Nanobody swaps against a Luminiphilus syltensis thioredoxin-like protein

The target is a thioredoxin-like fold domain-containing protein from Luminiphilus syltensis: MAIDAHSSEAQLLLVFSEQCGACQKFESEVGPIYGKTALAEAMPLTKITIEEWREGHHNLPYEELGPVFGTPTFIQIIDGKEVDRITGYTNDELFWLGVARMENRLGHSP

The starting binder is a 126-residue nanobody (VHH): QVQLVESGGGLVQAGGSLRLSCAASGRISSIYTMGWFRQAPGKEREIVGAINWRGGDTYYADSVRGRVTISRDYAQNTVYLQMNSLKPEDTAVYYCAAGPALFKLDEIEADDLKYWGQGTQVTVSS

The predicted pose of the binder on its target:
């Protein structure tokens, strides 16, 4: 199936833990600004705790999602399928570089 | 990591023109947004305009729209603010700022940008 970027349904799924230091760093550094990016409209950020993930209570019909071994994990989902991920959070620049890679998969390049 | 240095400020007569430069050093990549801000005495810092480094899209605040142009020079790692038809109310310290996010340019606020230059004074006399 050819994916039409203009009609694709995409999201960035954050699997997190409130006790995770890297998750807290992400929220302080990126959380306030993610929604101010053009990408956020095309790829909204959705959050689920690692506990909810492990229990299968996420109500996500995503049968091709890979396992999650730690937090934070950012999973790019396009049309119900995992197509990329960012494992961990070191700093904002590395996160935005990873997100820029994900943006290219949405079928439009700036 | 990124260092920004503004230059080109000075005294100019009303109706005149001035070009500000913002030279970047250190690591800068295609995911950066660059902005020009200004702060007049006793006022809050306000956006003048912004540009995406990668695509070159620009945004200009209503107060300066039609009178300013932001451009970039990849070879010199520099962003410019060309200001024309200057008015006394354009008198301010002008700052260059940058951050590693692909912002919706019309929604950028000063707190969103990580790196800042020292500022350059522009004074417009009547």
């Amino acid at each position: 199936m050819a994916i039409d970027a203009h009609s694709s349904e995409a999201q960035l799924l954050l699997v997190f833990s409130e006790q995770c230091g890297a998750c807290q760093k992400f929220e302080s550094e990126v959380g306030p600004i993610y929604g101010k990016t053009a990408l956020a409209e095309a790829m909204p950020l959705t959050k689920i705790t690692i506990e909810e993930w492990r229990e299968g209570h996420h109500n996500l019909p995503y049968e091709e999602l890979g396992p999650v071994f730690g937090t934070p994990t950012f999973i790019q989902i396009i049309d119900g399928k995992e197509v990329d991920r960012i494992t961990g959070y070191t700093n904002d620049e590395l996160f935005w570089l990873g997100v820029a890679r994900m943006e290219n998969r949405l079928g439009h390049s700036p | 990591q990124v260092q920004l240095v503004e230059s080109g400020g000075g005294l100019v007569q009303a109706g005149g023109s001035l070009r500000l430069s913002c030279a970047a050093s250190g690591r800068i990549s295609s995911i950066y947004t660059m902005g020009w801000f200004r702060q007049a005495p006793g006022k809050e810092r306000e956006i003048v305009g912004a540009i995406n480094w990668r695509g070159g899209d620009t945004y200009y605040a209503d107060s300066v729209r039609g009178r300013v142009t932001i451009s970039r020079d990849y070879a010199q790692n520099t962003v410019y603010l060309q200001m024309n038809s200057l008015k006394p109310e354009d008198t301010a310290v002008y700052y260059c700022a940058a951050g590693p996010a692909l912002f919706k340019l019309d929604e950028i606020e000063a707190d969103d940008l990580k790196y800042w230059g020292q500022g350059t004074q522009v004074t417009v006399s009547s």

The site takes in two stretches of the target, one from Ile33 to Glu41 and a helical one from Asp92 to Glu103. At the start, the binder's CDR3 surrounds target Lys36 with Phe103, Lys104, Glu109 and Asp112. CDR1 rests against target Glu93, Trp96 and Leu97, and Arg54 in CDR2 forms a salt bridge with target Glu103. Numbering is sequential along each chain, not an antibody scheme.

All structures and binding effects here are computed, so take them as plausible guesses, not measurements. Each candidate is built on the best design so far, called the template.

1. This candidate has aspartate in place of Pro100, phenylalanine in place of Leu102 and asparagine in place of Asp112, all in CDR3. The predicted verdict is greatly reduced binding. No reliable pose emerges, but the swaps remove a charge paired with target Lys36 and put an acid where proline touches target Glu93. Either could hurt.

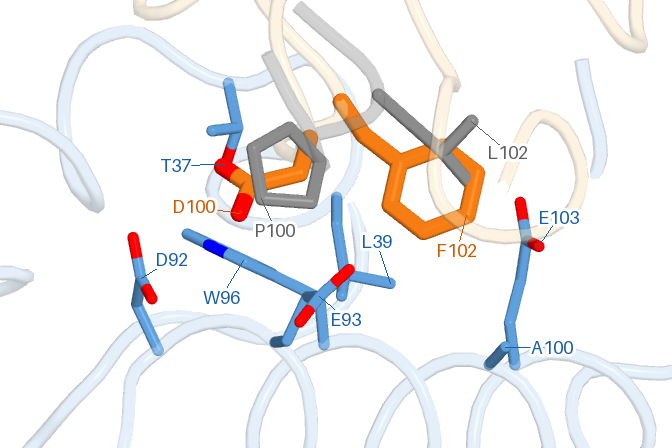
Phenylalanine in place of Leu102 and aspartate in place of Pro100 (old side chains gray, new orange), with target residues including Glu93, Trp96 and Glu103 in blue. Only one of the repeated predictions is pictured each time, with dashes for its possible hydrogen bonds; the discussion ignores those that don't recur across predictions.

2. CDR3 takes histidine in place of Pro100, proline in place of Ala101 and asparagine in place of Leu102. What this does to predicted binding is improve it, making this the template. His100 keeps target Glu93 and adds Trp96, Pro101 keeps target Trp96 and adds Thr37, and Asn102 makes a backbone-to-backbone hydrogen bond with target Ala38. Together these gains seem to outweigh contacts lost by binder Ile31 and Tyr32.

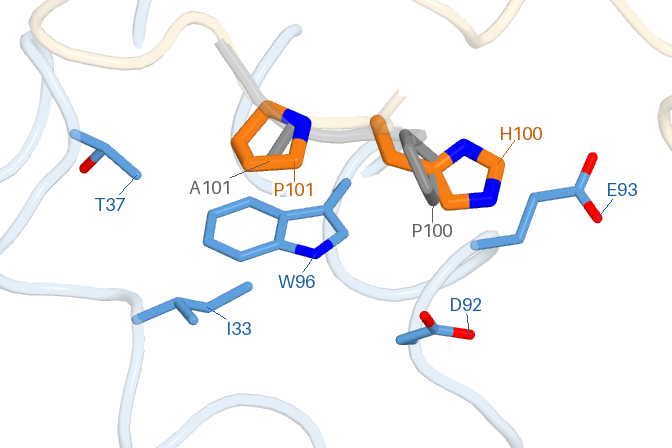
Histidine in place of Pro100 and proline in place of Ala101, with target Thr37, Glu93 and Trp96.

3. The swaps are tyrosine in place of Asp57 in CDR2, plus glycine in place of Phe103 and arginine in place of Lys104 in CDR3. Against the template, the candidate ranks far lower for predicted binding. Its pose is uncertain. Glycine removes a ring lying on target Ile33 and Lys36, and arginine may disturb the lysine's fit against target Lys36, Thr37 and Glu41.

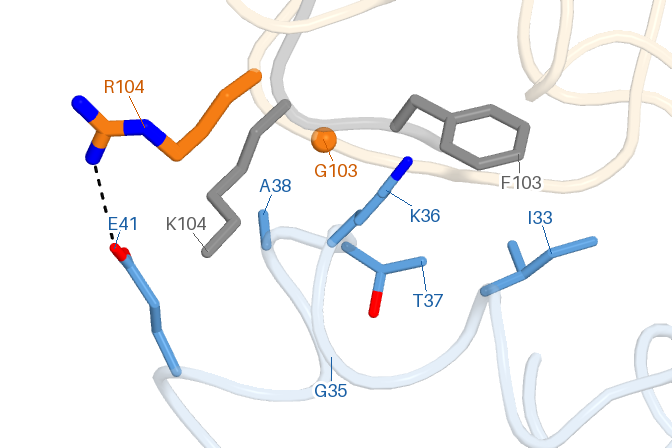
Arginine in place of Lys104 and glycine in place of Phe103, with target Ile33, Lys36 and Glu41.

4. Applied to the template, arginine in place of Lys114 in CDR3 is predicted to be about neutral. Both side chains form a salt bridge with target Asp92, so either positive residue appears to serve. Lysine stays.

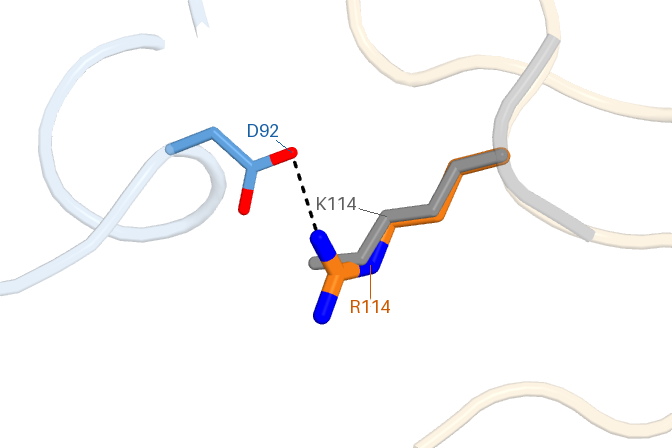
Arginine in place of Lys114, with target Asp92.

5. The verdict on arginine in place of Gly55 in CDR2 is improved predicted binding. Glycine has no lasting contact, whereas arginine hydrogen-bonds to the backbone of target Ser109, presumably helped by its reach. Binder Tyr32 also picks up target Pro110, and binder Asn102 gains a hydrogen bond to target Glu103. The swap joins the template.

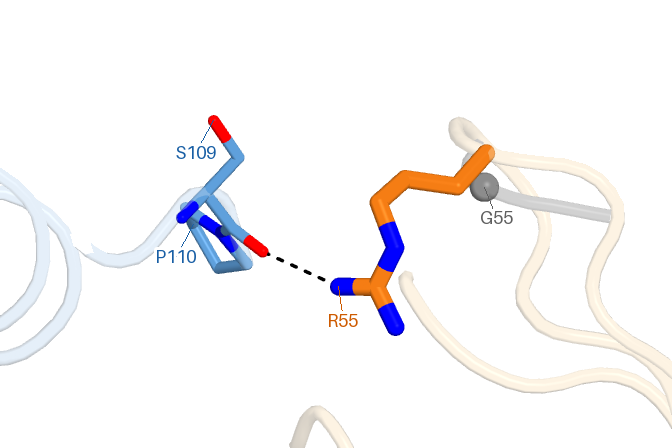
Arginine in place of Gly55, with target Ser109 and Pro110.

6. What leucine in place of Glu107 in CDR3 does to modelled binding is essentially nothing. Glutamate only grazes target Gly35 and Lys36, while leucine settles against Lys36. Losses elsewhere, including the hydrogen bond from binder Lys104 to target Gly35, may cancel that gain. The template stands.

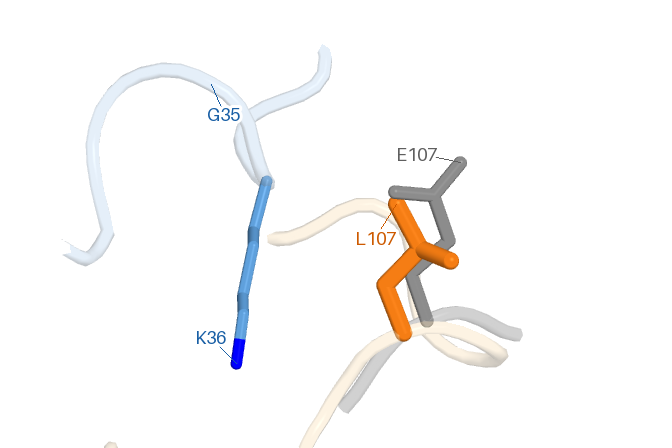
Leucine in place of Glu107, with target Gly35 and Lys36.

7. Benchmarked against the template, arginine in place of Glu107 ranks about equally for predicted binding. It too leans on target Lys36 while the bond to target Gly35 disappears. Acidic, hydrophobic and basic residues fare alike, suggesting a tolerant position, and glutamate stays.

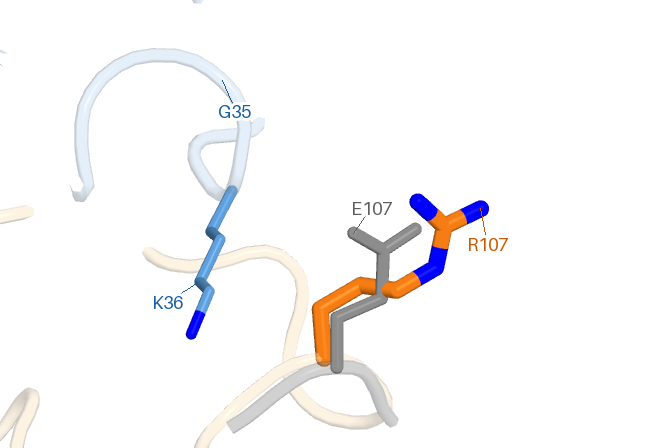
Arginine in place of Glu107, with target Gly35 and Lys36.

8. Phenylalanine in place of Tyr32 in CDR1 is predicted to favor binding. The ring keeps target Pro110 and adds Ala100, both nonpolar, so shedding the hydroxyl plausibly suits this patch. Although CDR3 gives up some packing against target Thr37 and Glu41, this becomes the template.

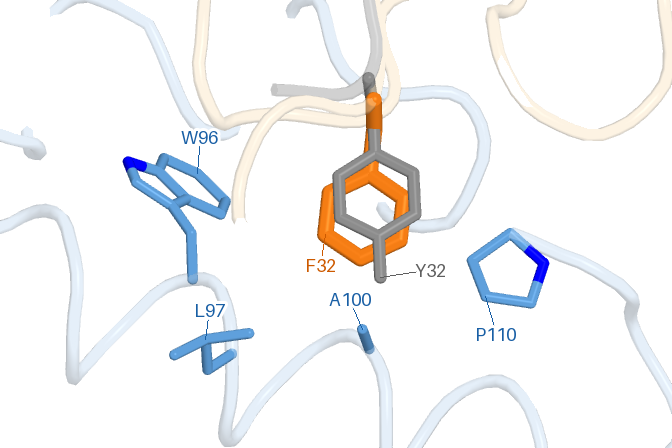
Phenylalanine in place of Tyr32, with target Trp96, Ala100 and Pro110.

9. For asparagine in place of Phe32, the computed verdict is reduced binding. The small polar side chain loses target Ala100 and Pro110, and binder Asn102 loses its hydrogen bond to target Glu103. This supports the idea that the patch prefers a nonpolar ring.

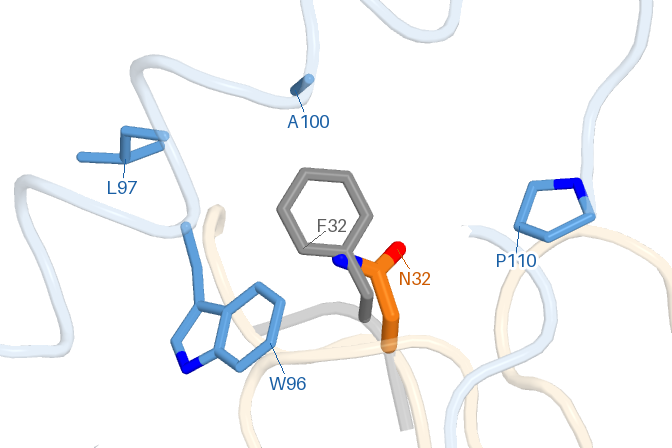
Asparagine in place of Phe32, with target Trp96, Ala100 and Pro110.

10. CDR1 takes phenylalanine in place of Ser29 and isoleucine in place of Ser30, and CDR3 takes arginine in place of His100. The effect is to reduce predicted binding sharply. Phe29 meets target Leu97 and Arg100 adds a salt bridge with target Asp92, but isoleucine cannot replace serine's hydrogen bond to target Glu93. Binder Arg55 also loses its bond to target Ser109. Those losses may outweigh the gains, though no single swap can be blamed.

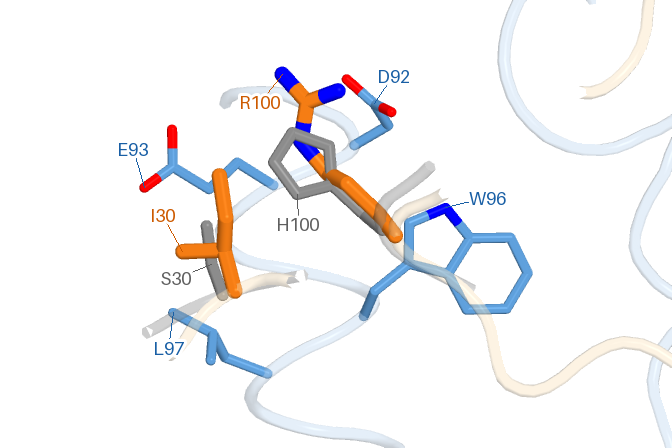
Arginine in place of His100 and isoleucine in place of Ser30, with target Asp92, Glu93, Trp96 and Leu97.

11. This candidate has asparagine in place of Ser29, proline in place of Phe103 and glutamate in place of Asp112. It ranks far below the template for predicted binding. It cannot be placed reliably on the target, so the cause is unclear. Binder Phe103 and Asp112 both hold target Lys36 in the template, and changing them together may loosen that grip.

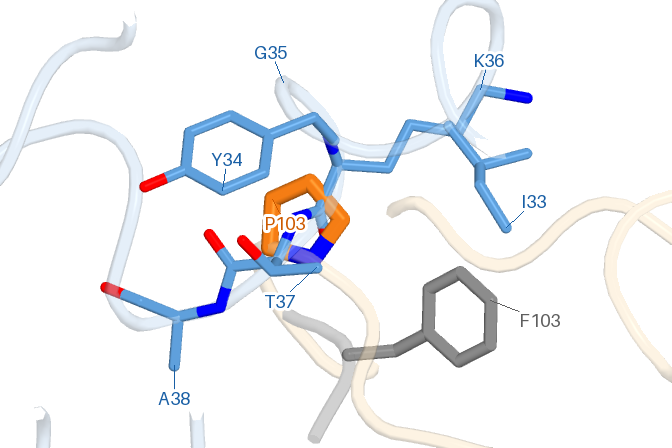
Proline in place of Phe103, laid onto the template's pose, with target Ile33, Lys36 and Thr37.

12. Applied to the template, phenylalanine in place of Arg54 in CDR2 strongly disfavors predicted binding. By now the arginine has no salt bridge to target Glu103, and both old and new side chains merely brush target Pro110. The contacts do not explain this drop.

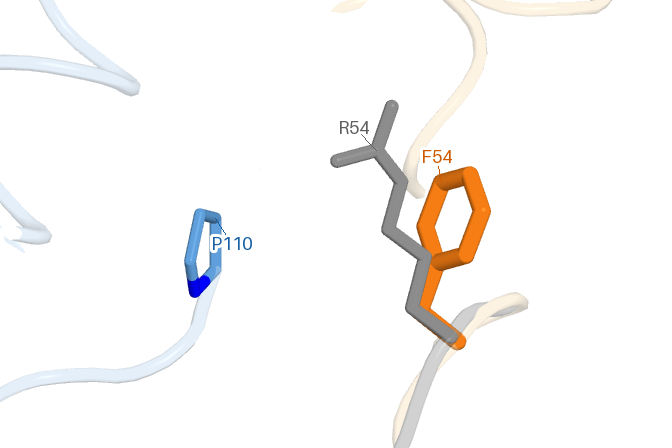
Phenylalanine in place of Arg54, with target Pro110.

13. The swaps are phenylalanine in place of Arg27 in CDR1, phenylalanine in place of Arg54 and leucine in place of Asn102. The predicted verdict is much weaker binding, with no dependable pose. The new side chains cannot supply Arg27's salt bridge to target Glu93 or Asn102's hydrogen bond to target Glu103. However, the swap at 54 is damaging alone, so the cost of the others is unknown.

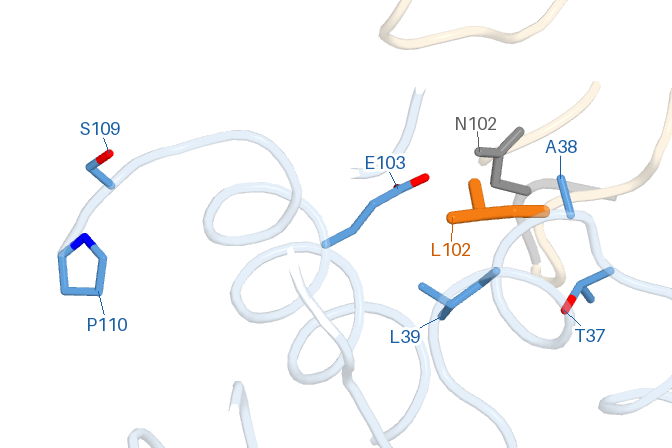
Leucine in place of Asn102, with target Ala38, Glu103 and Pro110.

14. Here the binder has aspartate in place of Phe32, serine in place of Arg54 and leucine in place of Glu107. What they do to modelled binding is reduce it greatly. Asp32 loses target Ala100 and Pro110, Ser54 finds no stable partner, and binder Arg55 loses its bond to target Ser109. Since Leu107 alone is about neutral on an earlier template, suspicion falls on the other two.

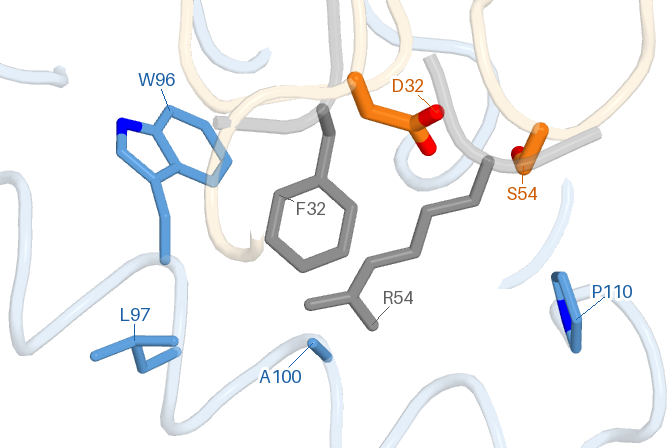
Aspartate in place of Phe32 and serine in place of Arg54, with target Ala100 and Pro110.

15. With aspartate in place of Arg55, proline in place of His100 and glycine in place of Asn102, the candidate ranks far lower than the template for predicted binding. Its pose is unresolved. The replaced residues engage target Ser109, Trp96 and Glu103 respectively, so several parts of the interface probably suffer at once.

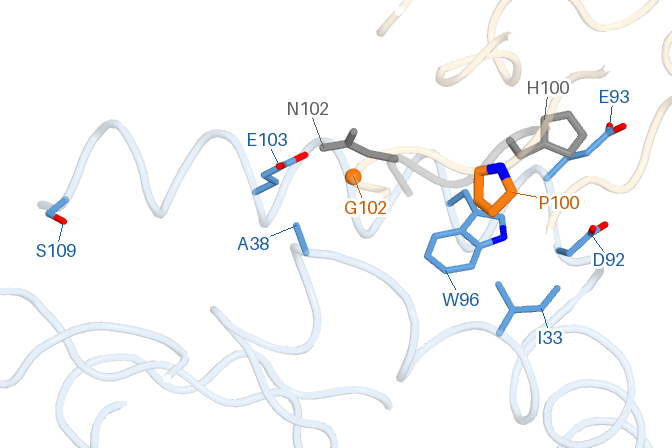
Glycine in place of Asn102 and proline in place of His100, with target Ala38, Glu93, Trp96 and Glu103.

16. Applied together, lysine in place of Arg55, glutamine in place of Pro101 and leucine in place of Phe103 are predicted to disfavor binding heavily. Lys55 fails to hold target Ser109, suggesting that positive charge alone is not enough there. Gln101 and Leu103 actually widen their contact around target Ile33 and Thr37, but may lack the proline's rigidity and the aromatic ring's fit.

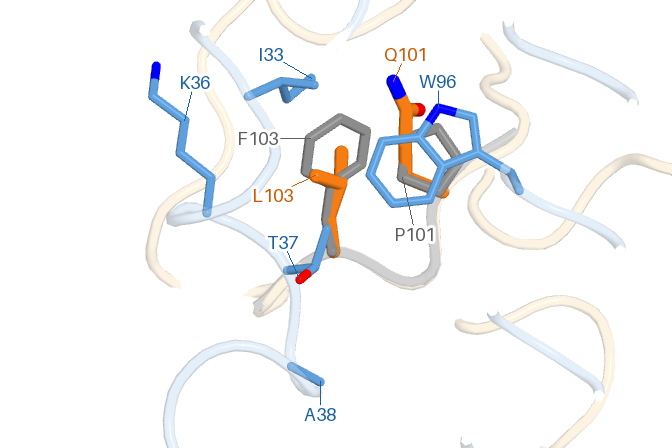
Leucine in place of Phe103 and glutamine in place of Pro101, with target Ile33, Lys36, Thr37 and Trp96.

The best design is candidate 8, which carries Phe32, Arg55, His100, Pro101 and Asn102. Its interface is modelled with confidence, and its predicted binding is far better than the starting nanobody's. Its sequence is: QVQLVESGGGLVQAGGSLRLSCAASGRISSIFTMGWFRQAPGKEREIVGAINWRRGDTYYADSVRGRVTISRDYAQNTVYLQMNSLKPEDTAVYYCAAGHPNFKLDEIEADDLKYWGQGTQVTVSS

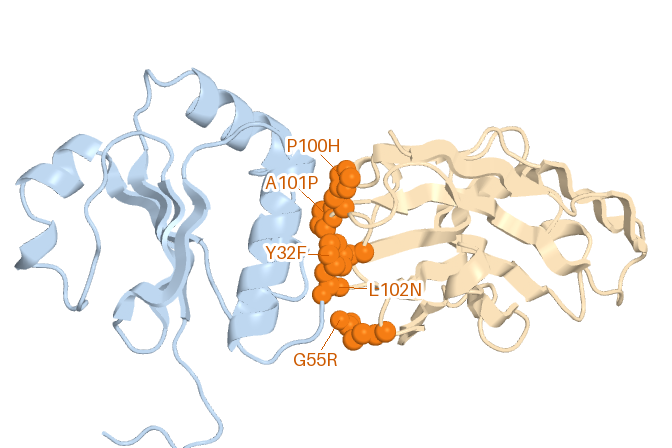
The whole final complex, target pale blue and binder pale orange, with side chains that differ from the start as orange spheres.

The predictions favor a binder whose CDR3 wraps target Lys36 with an aromatic ring at 103 and acids at 109 and 112, while binder Asn102 and Lys104 hydrogen-bond to the neighboring target backbone. Along the helix, they favor binder His100 and Pro101 against target Trp96, a pair that only shows its benefit together with Asn102. Target Glu93 is met by a positive residue at 27 and a small hydrogen-bonding one at 30, and target Asp92 accepts lysine or arginine at 114.

The clearest single-swap preferences are a nonpolar ring at 32 for target Ala100 and Pro110, and arginine at 55 for the backbone of target Ser109. Binder position 107 looks permissive. The predictions argue against small polar residues at 32, phenylalanine at 54 despite that position's slight contact, and combined swaps that give up Phe103 or established hydrogen bonds, even when they add contacts elsewhere.